The target is a DUF6455 domain-containing protein from Paracoccaceae, and the sequence here may be a single domain of it. The site is a largely helical surface, bordered by the chain's N-terminal loop, that mixes nonpolar side chains with arginines.

The target's sequence: MIGYSETPLAWGLTRGMARVLGVNLAAAVVEGWLSRKELGHLVDRCEACSQKAACSAWLATAAGGPCPPVFCPNKSALEVLSLRH

We start from this 93-residue helical minibinder: NEEEEILKEYSEFFSEEGIKILKKFVEYYINNSYIFPEASKAKSEEEFKEWIIKEAAEDYVLYIIVHSENVSKKKVKILRKKAKKVAKKILSQ

Folding the sequences together gives this model.
């Protein structure tokens, strides 16, 4: 078992941020736009992120600009995925 | 039966150990629903439980995808259905 499962928080924040951009991560993988390795990297970056509380607050307020906050380590990757739909 | 063959292929994720992991996802959404605006749209305890089930199951499907090879669209649908069923059982306990 690799380290992706240690905190459900990282999984929830990753998918929550993807949802802001209208990105369905499971669909992206099965349609070939996102490899499982790249999906693991998204979660790993969230797990290692020092800004999780700010991320949680941002999601809770639906502060809700059309894009992830600048501090998000997955901002660029998620924006690229959003262009594929 | 193709669904049964697929569930057998992924049986470790629905073993006692796998259920413990899914339970952690369920518990996360129980304790952190305030983070997600979608949770506040629930108008009843039943709708809130369904939200927990759906969110935990989706995270668990992603967990399975990361730890597996060659997860097809068909497999994802079957795994999501099973994960929801198991998450529902966890909530009823």
């Amino acid at each position: 078992m690799i380290g992706y499962s240690e905190t459900p928080l990282a999984w929830g924040l990753t998918r929550g941020m993807a949802r802001v951009l209208g990105v369905n991560l499971a669909a992206a993988v099965v349609e070939g736009w996102l490899s499982r390795k790249e999906l693991g990297h998204l979660v790993d970056r969230c797990e290692a992120c020092s800004q999780k509380a700010a991320c949680s607050a941002w999601l809770a307020t639906a502060a809700g600009g059309p894009c992830p906050p600048v501090f998000c380590p997955n901002k660029s990757a998620l924006e690229v995925l959003s262009l594929r739909h | 039966n193709e669904e049964e063959e697929i569930l057998k292929e992924y049986s470790e994720f629905f073993s006692e150990e796998g259920i413990k992991i899914l339970k952690k996802f369920v518990e996360y959404y129980i304790n952190n629903s305030y983070i997600f605006p979608e949770a506040s749209k629930a108008k009843s305890e039943e709708e809130f439980k369904e939200w927990i089930i759906k969110e935990a199951a989706e995270d668990y499907v992603l967990y399975i995808i990361v730890h597996s090879e060659n997860v097809s669209k068909k497999k994802v649908k079957i795994l999501r259905k099973k994960a929801k069923k198991v998450a529902k059982k966890i909530l009823s306990q």

Every structure and outcome here is computed, with no experimental measurement behind it. Each variant is compared with the template, the best design so far.

## Position 62

Does L62I improve complementarity with the target? No, predicted binding is about the same, and the template stays. In the binder's fourth helix, Leu62 rests against the target's Trp11, Arg15, Leu25, Ala26 and Leu39. Isoleucine, equally large and nonpolar, keeps all but Leu39, so that one contact appears dispensable.

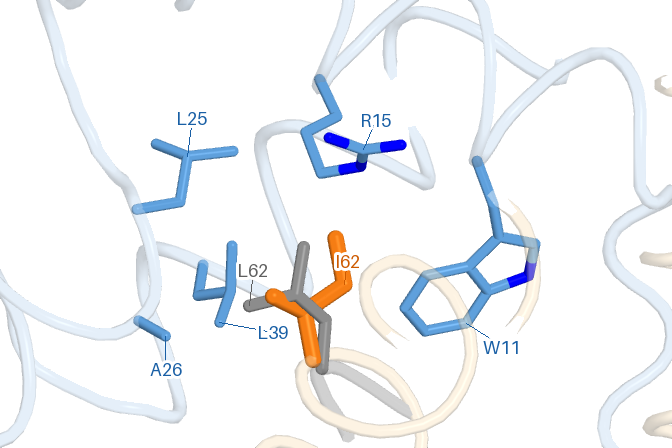
L62I beside the target's Trp11, Arg15, Leu25, Ala26 and Leu39, with the old side chain gray, the new one orange and target residues blue. In every panel, a dashed line is a polar contact in that particular model; the discussion ignores those that don't recur across predictions.

## Positions 35 and 76

Is binding impaired by I35F/V76K? Yes, severely in the prediction, so neither swap is kept. Ile35, in the binder's second helix, touches the target's Ser56 and Leu59 and makes a backbone hydrogen bond with Ala60. The bulkier phenylalanine retains only Ser56. In the fifth helix, Lys76 keeps valine's contact with the target's Val30 and adds Ala26, but brings charge to a nonpolar patch. Either swap could be responsible.

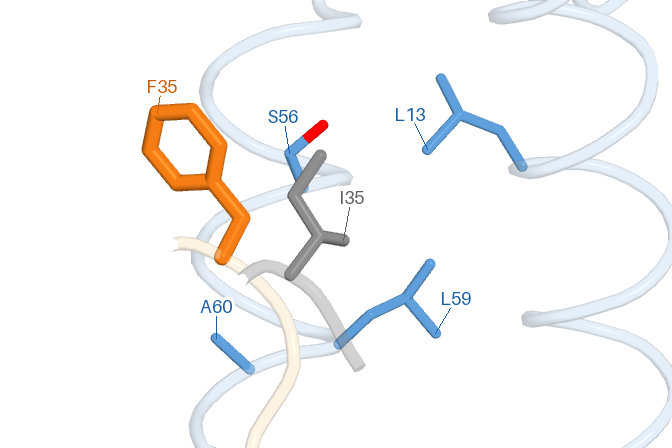
I35F with the target's Leu13, Ser56, Leu59 and Ala60.

## Position 66

If we swap in V66E, does the binder hold on any differently? Yes, its modelled hold weakens, and we keep valine. The binder's Val66, late in the fourth helix, nestles among the target's Tyr4, Trp11, Leu39 and Gly40, with a backbone hydrogen bond to Arg36. Glutamate loses only Tyr4, but placing a carboxylate among such greasy neighbours probably costs more than it returns.

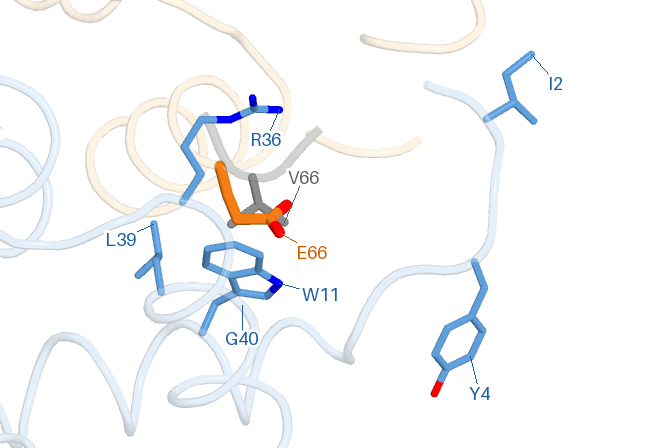
V66E among the target's Tyr4, Trp11, Arg36, Leu39 and Gly40.

## Positions 36 and 62

What's the verdict on F36L/L62H? Unfavorable: predicted binding is far weaker, and the template stands. The binder's loop residue Phe36 grazes the target's Gly12 and Arg19, while leucine makes no lasting contact. His62 gains a hydrogen bond to the target's Ala26 backbone but loses Leu25 and Leu39. A polar ring may suit this patch poorly, though the two swaps cannot be separated.

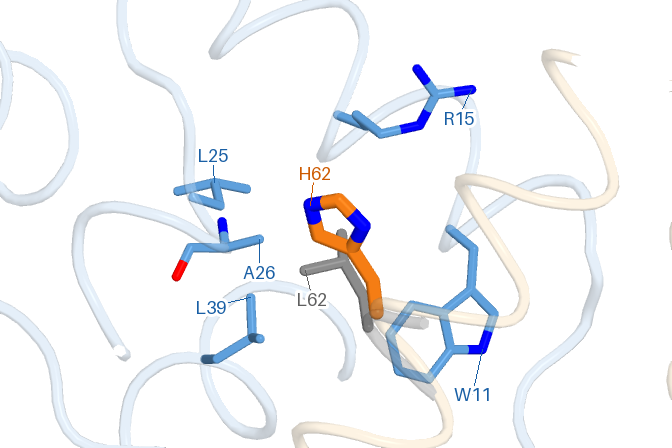
L62H with the target's Trp11, Arg15, Leu25, Ala26 and Leu39.

## Position 55

Does E55M improve the fit? No, computed binding worsens sharply, so it is dropped. Glu55, in the binder's fourth helix, forms salt bridges with the target's Arg15 and Arg19. Methionine lies against Arg15 and keeps the backbone hydrogen bond to it, but has no charge to offer. Losing both bridges plausibly contributes.

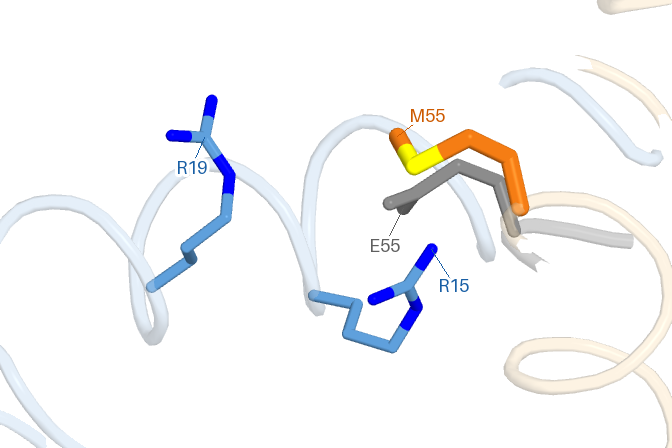
E55M facing the target's Arg15 and Arg19.

## Position 59

Is binding impaired by D59E? Yes, heavily in the model, and aspartate stays. One turn further along, the binder's Asp59 sits against the target's Trp11 and forms a salt bridge with Arg15. Glutamate still touches Trp11 but loses the bridge. Its extra methylene seems to carry the same charge out of position.

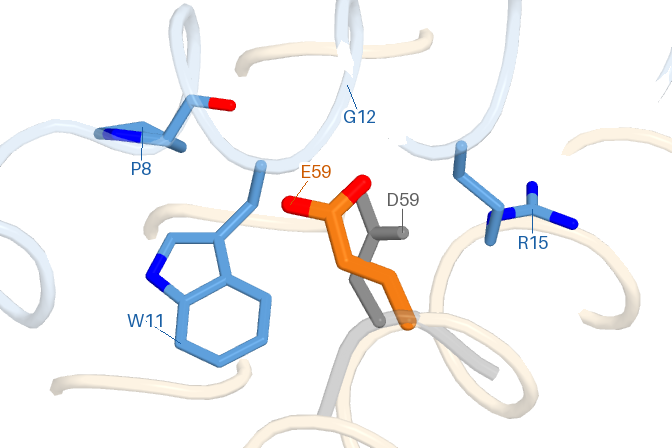
D59E near the target's Pro8, Trp11, Gly12 and Arg15.

## Positions 27 and 63

With E27D/Y63H swapped in, does the binder hold on any differently? Yes, it is predicted to hold on better, and this variant becomes the template. Position 27, in the binder's second helix, has no stable target contact either way. In the fourth helix, Tyr63 leans on the target's Met1 and Trp11, whereas the smaller His63 hydrogen-bonds to Glu6, as the binder's His67 now does too. That makes Y63H the likelier contributor, but neither swap is tested alone.

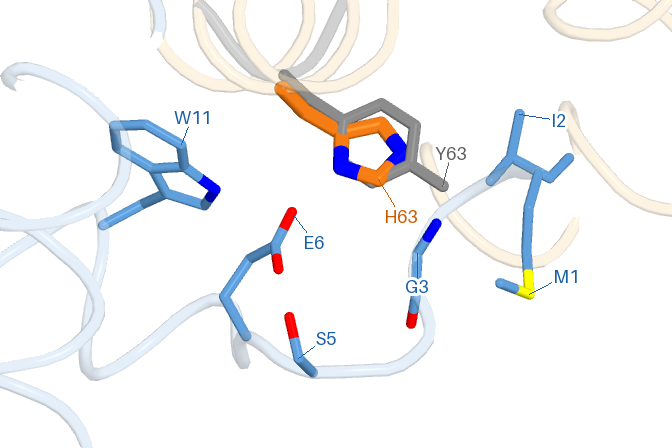
Y63H with the target's Met1, Ile2, Glu6 and Trp11.

## Positions 63 and 66

What's the verdict on H63A/V66I? Unfavorable: much weaker predicted binding, so both are discarded. The binder's Ala63 touches the target's Tyr4 and Trp11 but cannot make histidine's hydrogen bond to Glu6. Ile66 keeps valine's contacts while adding bulk, and the binder's Glu69 loses its salt bridge with the target's Arg36. Lost polar contacts, crowding or both may be at work.

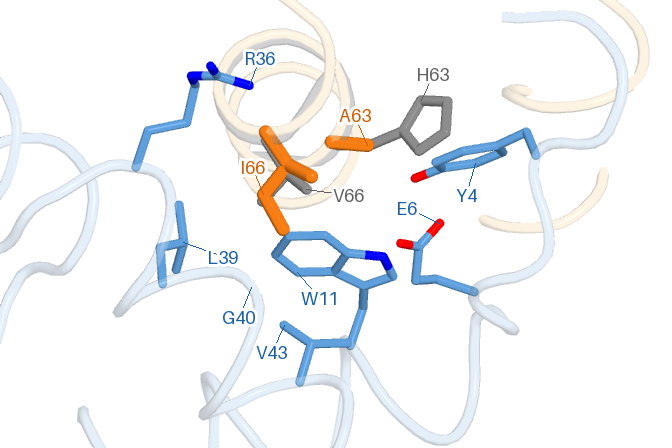
H63A/V66I with the target's Tyr4, Glu6, Trp11, Arg36, Leu39 and Gly40.

## Position 55 again

Does E55D improve complementarity? No, predicted binding falls steeply, and glutamate stays. The binder's Asp55 keeps both salt bridges, to the target's Arg15 and Arg19, so its own contacts do not explain the result. Elsewhere, the binder's Ile35 and His63 lose their hydrogen bonds to the target's Ala60 and Glu6. Perhaps the shorter side chain reaches the arginines only by shifting the binder.

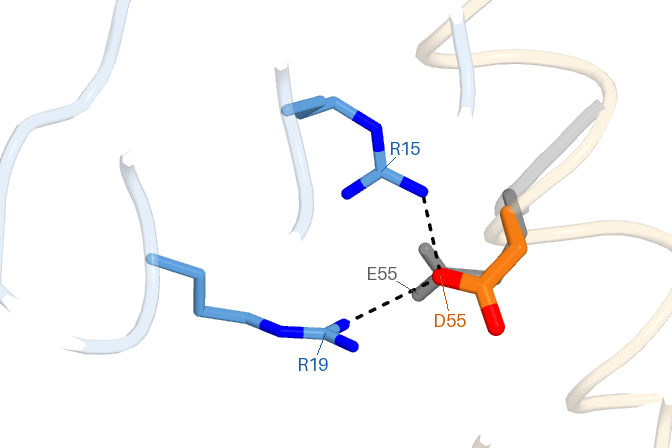
E55D facing the target's Arg15 and Arg19.

## Position 73

Is binding impaired by K73A? No, it is essentially preserved in the prediction, and the template is unchanged. Lys73, in the binder's fifth helix, touches the target's Val30, and so does alanine. Lysine's length and charge appear to add little here.

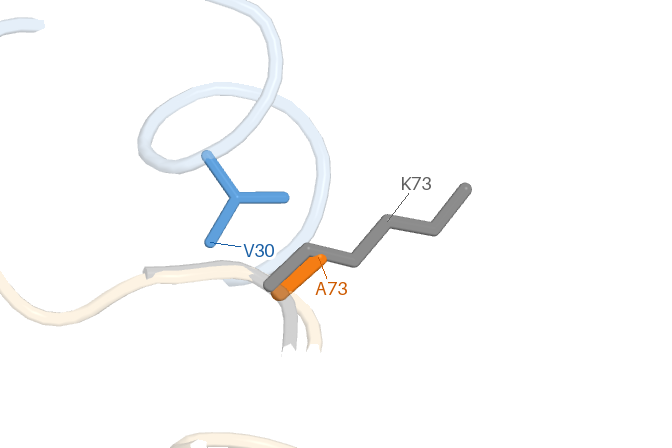
K73A beside the target's Val30.

## Positions 36 and 58

If we swap in F36L/E58D, does the hold change? Yes, the modelled hold is far weaker, and we keep neither swap. The binder's Leu36 only brushes the target's Arg19. In the fourth helix, Asp58 keeps glutamate's contact with the target's Arg15 and adds a salt bridge, yet the binder's Tyr29 loses its hydrogen bond to that arginine. Both variants containing F36L fare badly, which casts suspicion on it without isolating it.

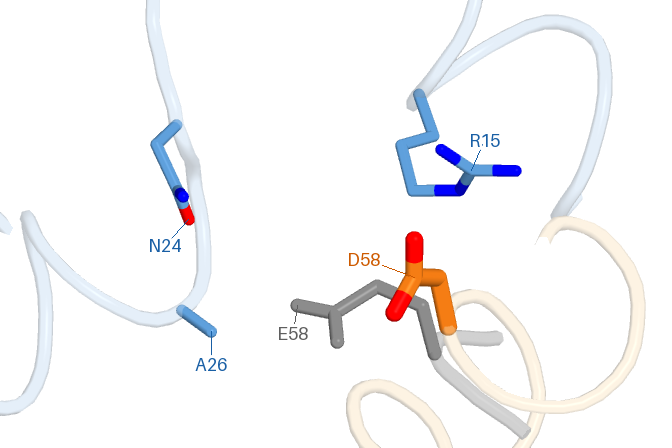
E58D with the target's Arg15, Asn24 and Ala26.

## Positions 24 and 55

What's the verdict on K24V/E55W? Unfavorable: computed binding is much weaker, and the template stands. Lys24, in the binder's second helix, skims the target's Pro8, and valine loses that touch. The binder's Trp55 hardly meets the target's Arg15 and Arg19, giving up both salt bridges and the backbone hydrogen bond. Given E55M, position 55 is the likelier cause.

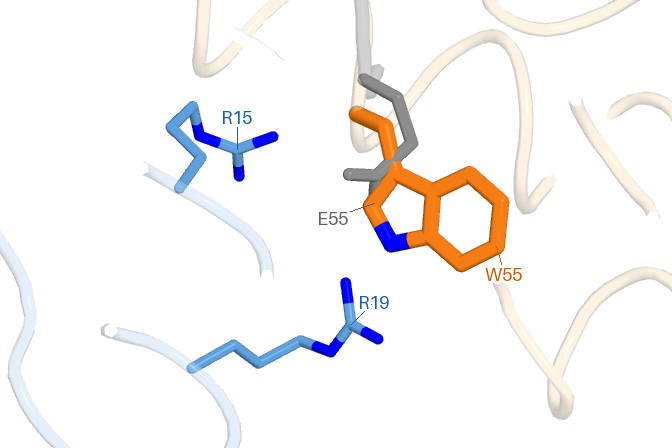
E55W near the target's Arg15 and Arg19.

## Positions 12 and 24

Does E12W/K24Y improve the fit? No, predicted binding worsens greatly, so it is set aside. In the binder's first helix, Trp12 reaches the target's Met1, where glutamate had no regular partner, and Tyr24 settles against the target's Pro8. Meanwhile the binder's Tyr28 and Ile35 lose the target's Gly12 and Leu59, respectively. These small trades do not readily explain so large a drop.

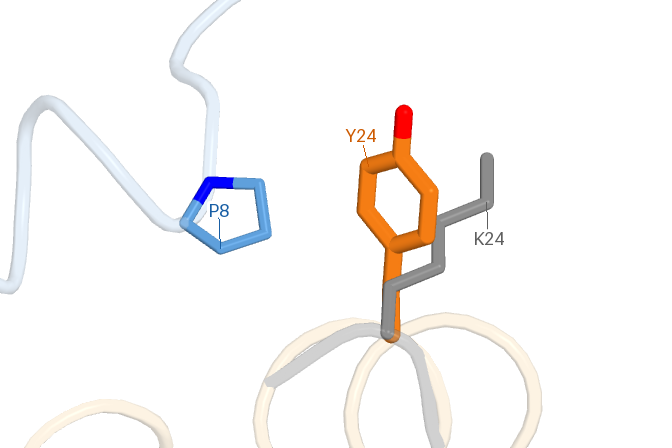
K24Y beside the target's Pro8.

## Position 28

Is binding impaired by Y28H? Yes, markedly in the model, and the swap is dropped. Tyr28, in the binder's second helix, covers the target's Pro8, Leu9 and Gly12. Histidine keeps the first two, but its smaller, more polar ring is probably a poor partner for this nonpolar surface.

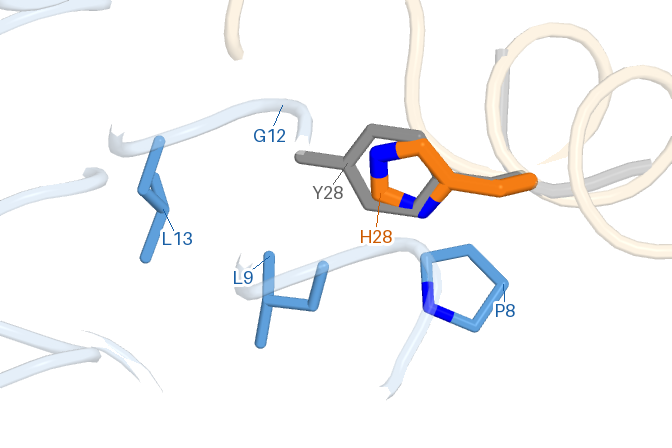
Y28H with the target's Pro8, Leu9, Gly12 and Leu13.

## Another swap at position 55

With E55Q swapped in, does the binder hold on any differently? Yes, its predicted hold is much weaker, so glutamate remains. The binder's Gln55 has nearly the same shape and hydrogen-bonds to the target's Arg15, but forms neither salt bridge. Taken with E55D, this suggests that the position needs both charge and reach.

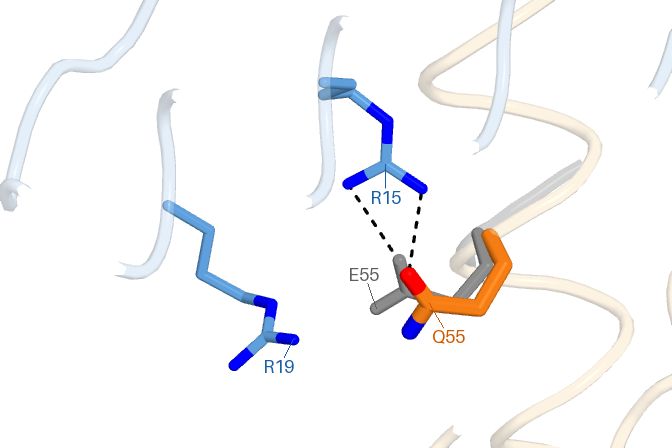
E55Q facing the target's Arg15 and Arg19.

## Position 28 again

What's the verdict on Y28F? Favorable: predicted binding is stronger, and this becomes the template. Like histidine, the binder's Phe28 keeps the target's Pro8 and Leu9 and loses Gly12, which the binder's Phe36 now covers. The difference is plausibly the wholly nonpolar ring. The binder's His63 and His67 also lose their hydrogen bonds to the target's Glu6, so those bonds appear not to be essential.

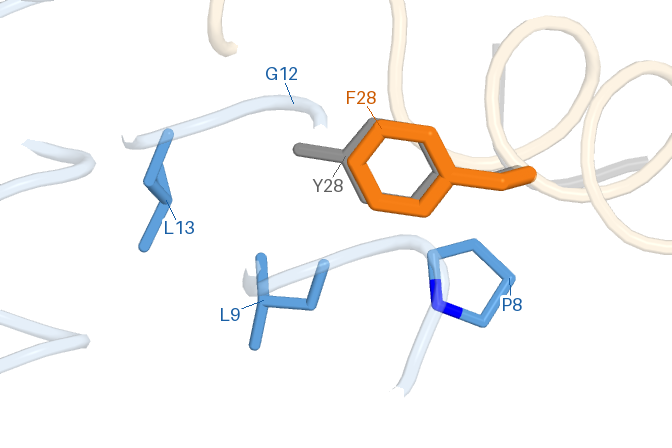
Y28F with the target's Pro8, Leu9, Gly12 and Leu13.

## What this target wants

The best design carries E27D/Y28F/Y63H and is predicted to bind far better than the start, with a confidently modelled interface: NEEEEILKEYSEFFSEEGIKILKKFVDFYINNSYIFPEASKAKSEEEFKEWIIKEAAEDYVLHIIVHSENVSKKKVKILRKKAKKVAKKILSQ

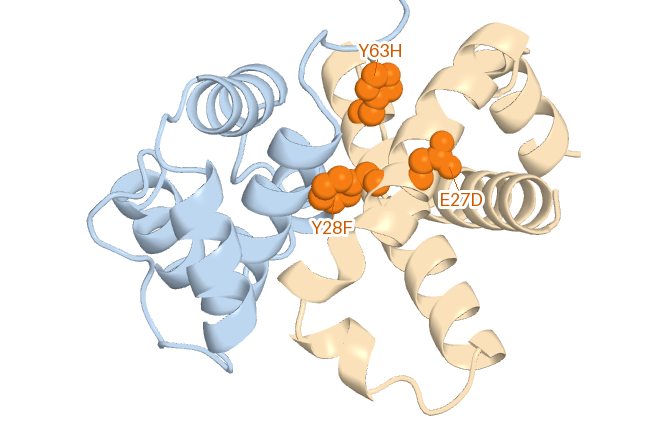
The whole final complex, with the target pale blue, the binder pale orange and the side chains that differ from the start as orange spheres.

The predictions favor precisely placed acids opposite the target's arginines: the binder's Glu55 for Arg15 and Arg19, and its Asp59 for Arg15. Around these they favor nonpolar side chains, with the binder's Phe28 on the target's Pro8 and Leu9, leucine or isoleucine at 62 against Trp11 and Leu25, and valine at 66 against Trp11 and Leu39.

Histidine at binder position 63, which ends up touching the target's Trp11 and hydrogen-bonding to the Ile2 backbone, is favored in company with Asp27. The binder's Ile35 and Phe36 look worth keeping, though they are changed only in paired swaps, while position 73 tolerates alanine.

The predictions disfavor changing the length of the acid at 55 or 59, removing the charge at 55, and putting histidine at 28 or glutamate at 66. An added contact or salt bridge is not enough on its own to make a better design.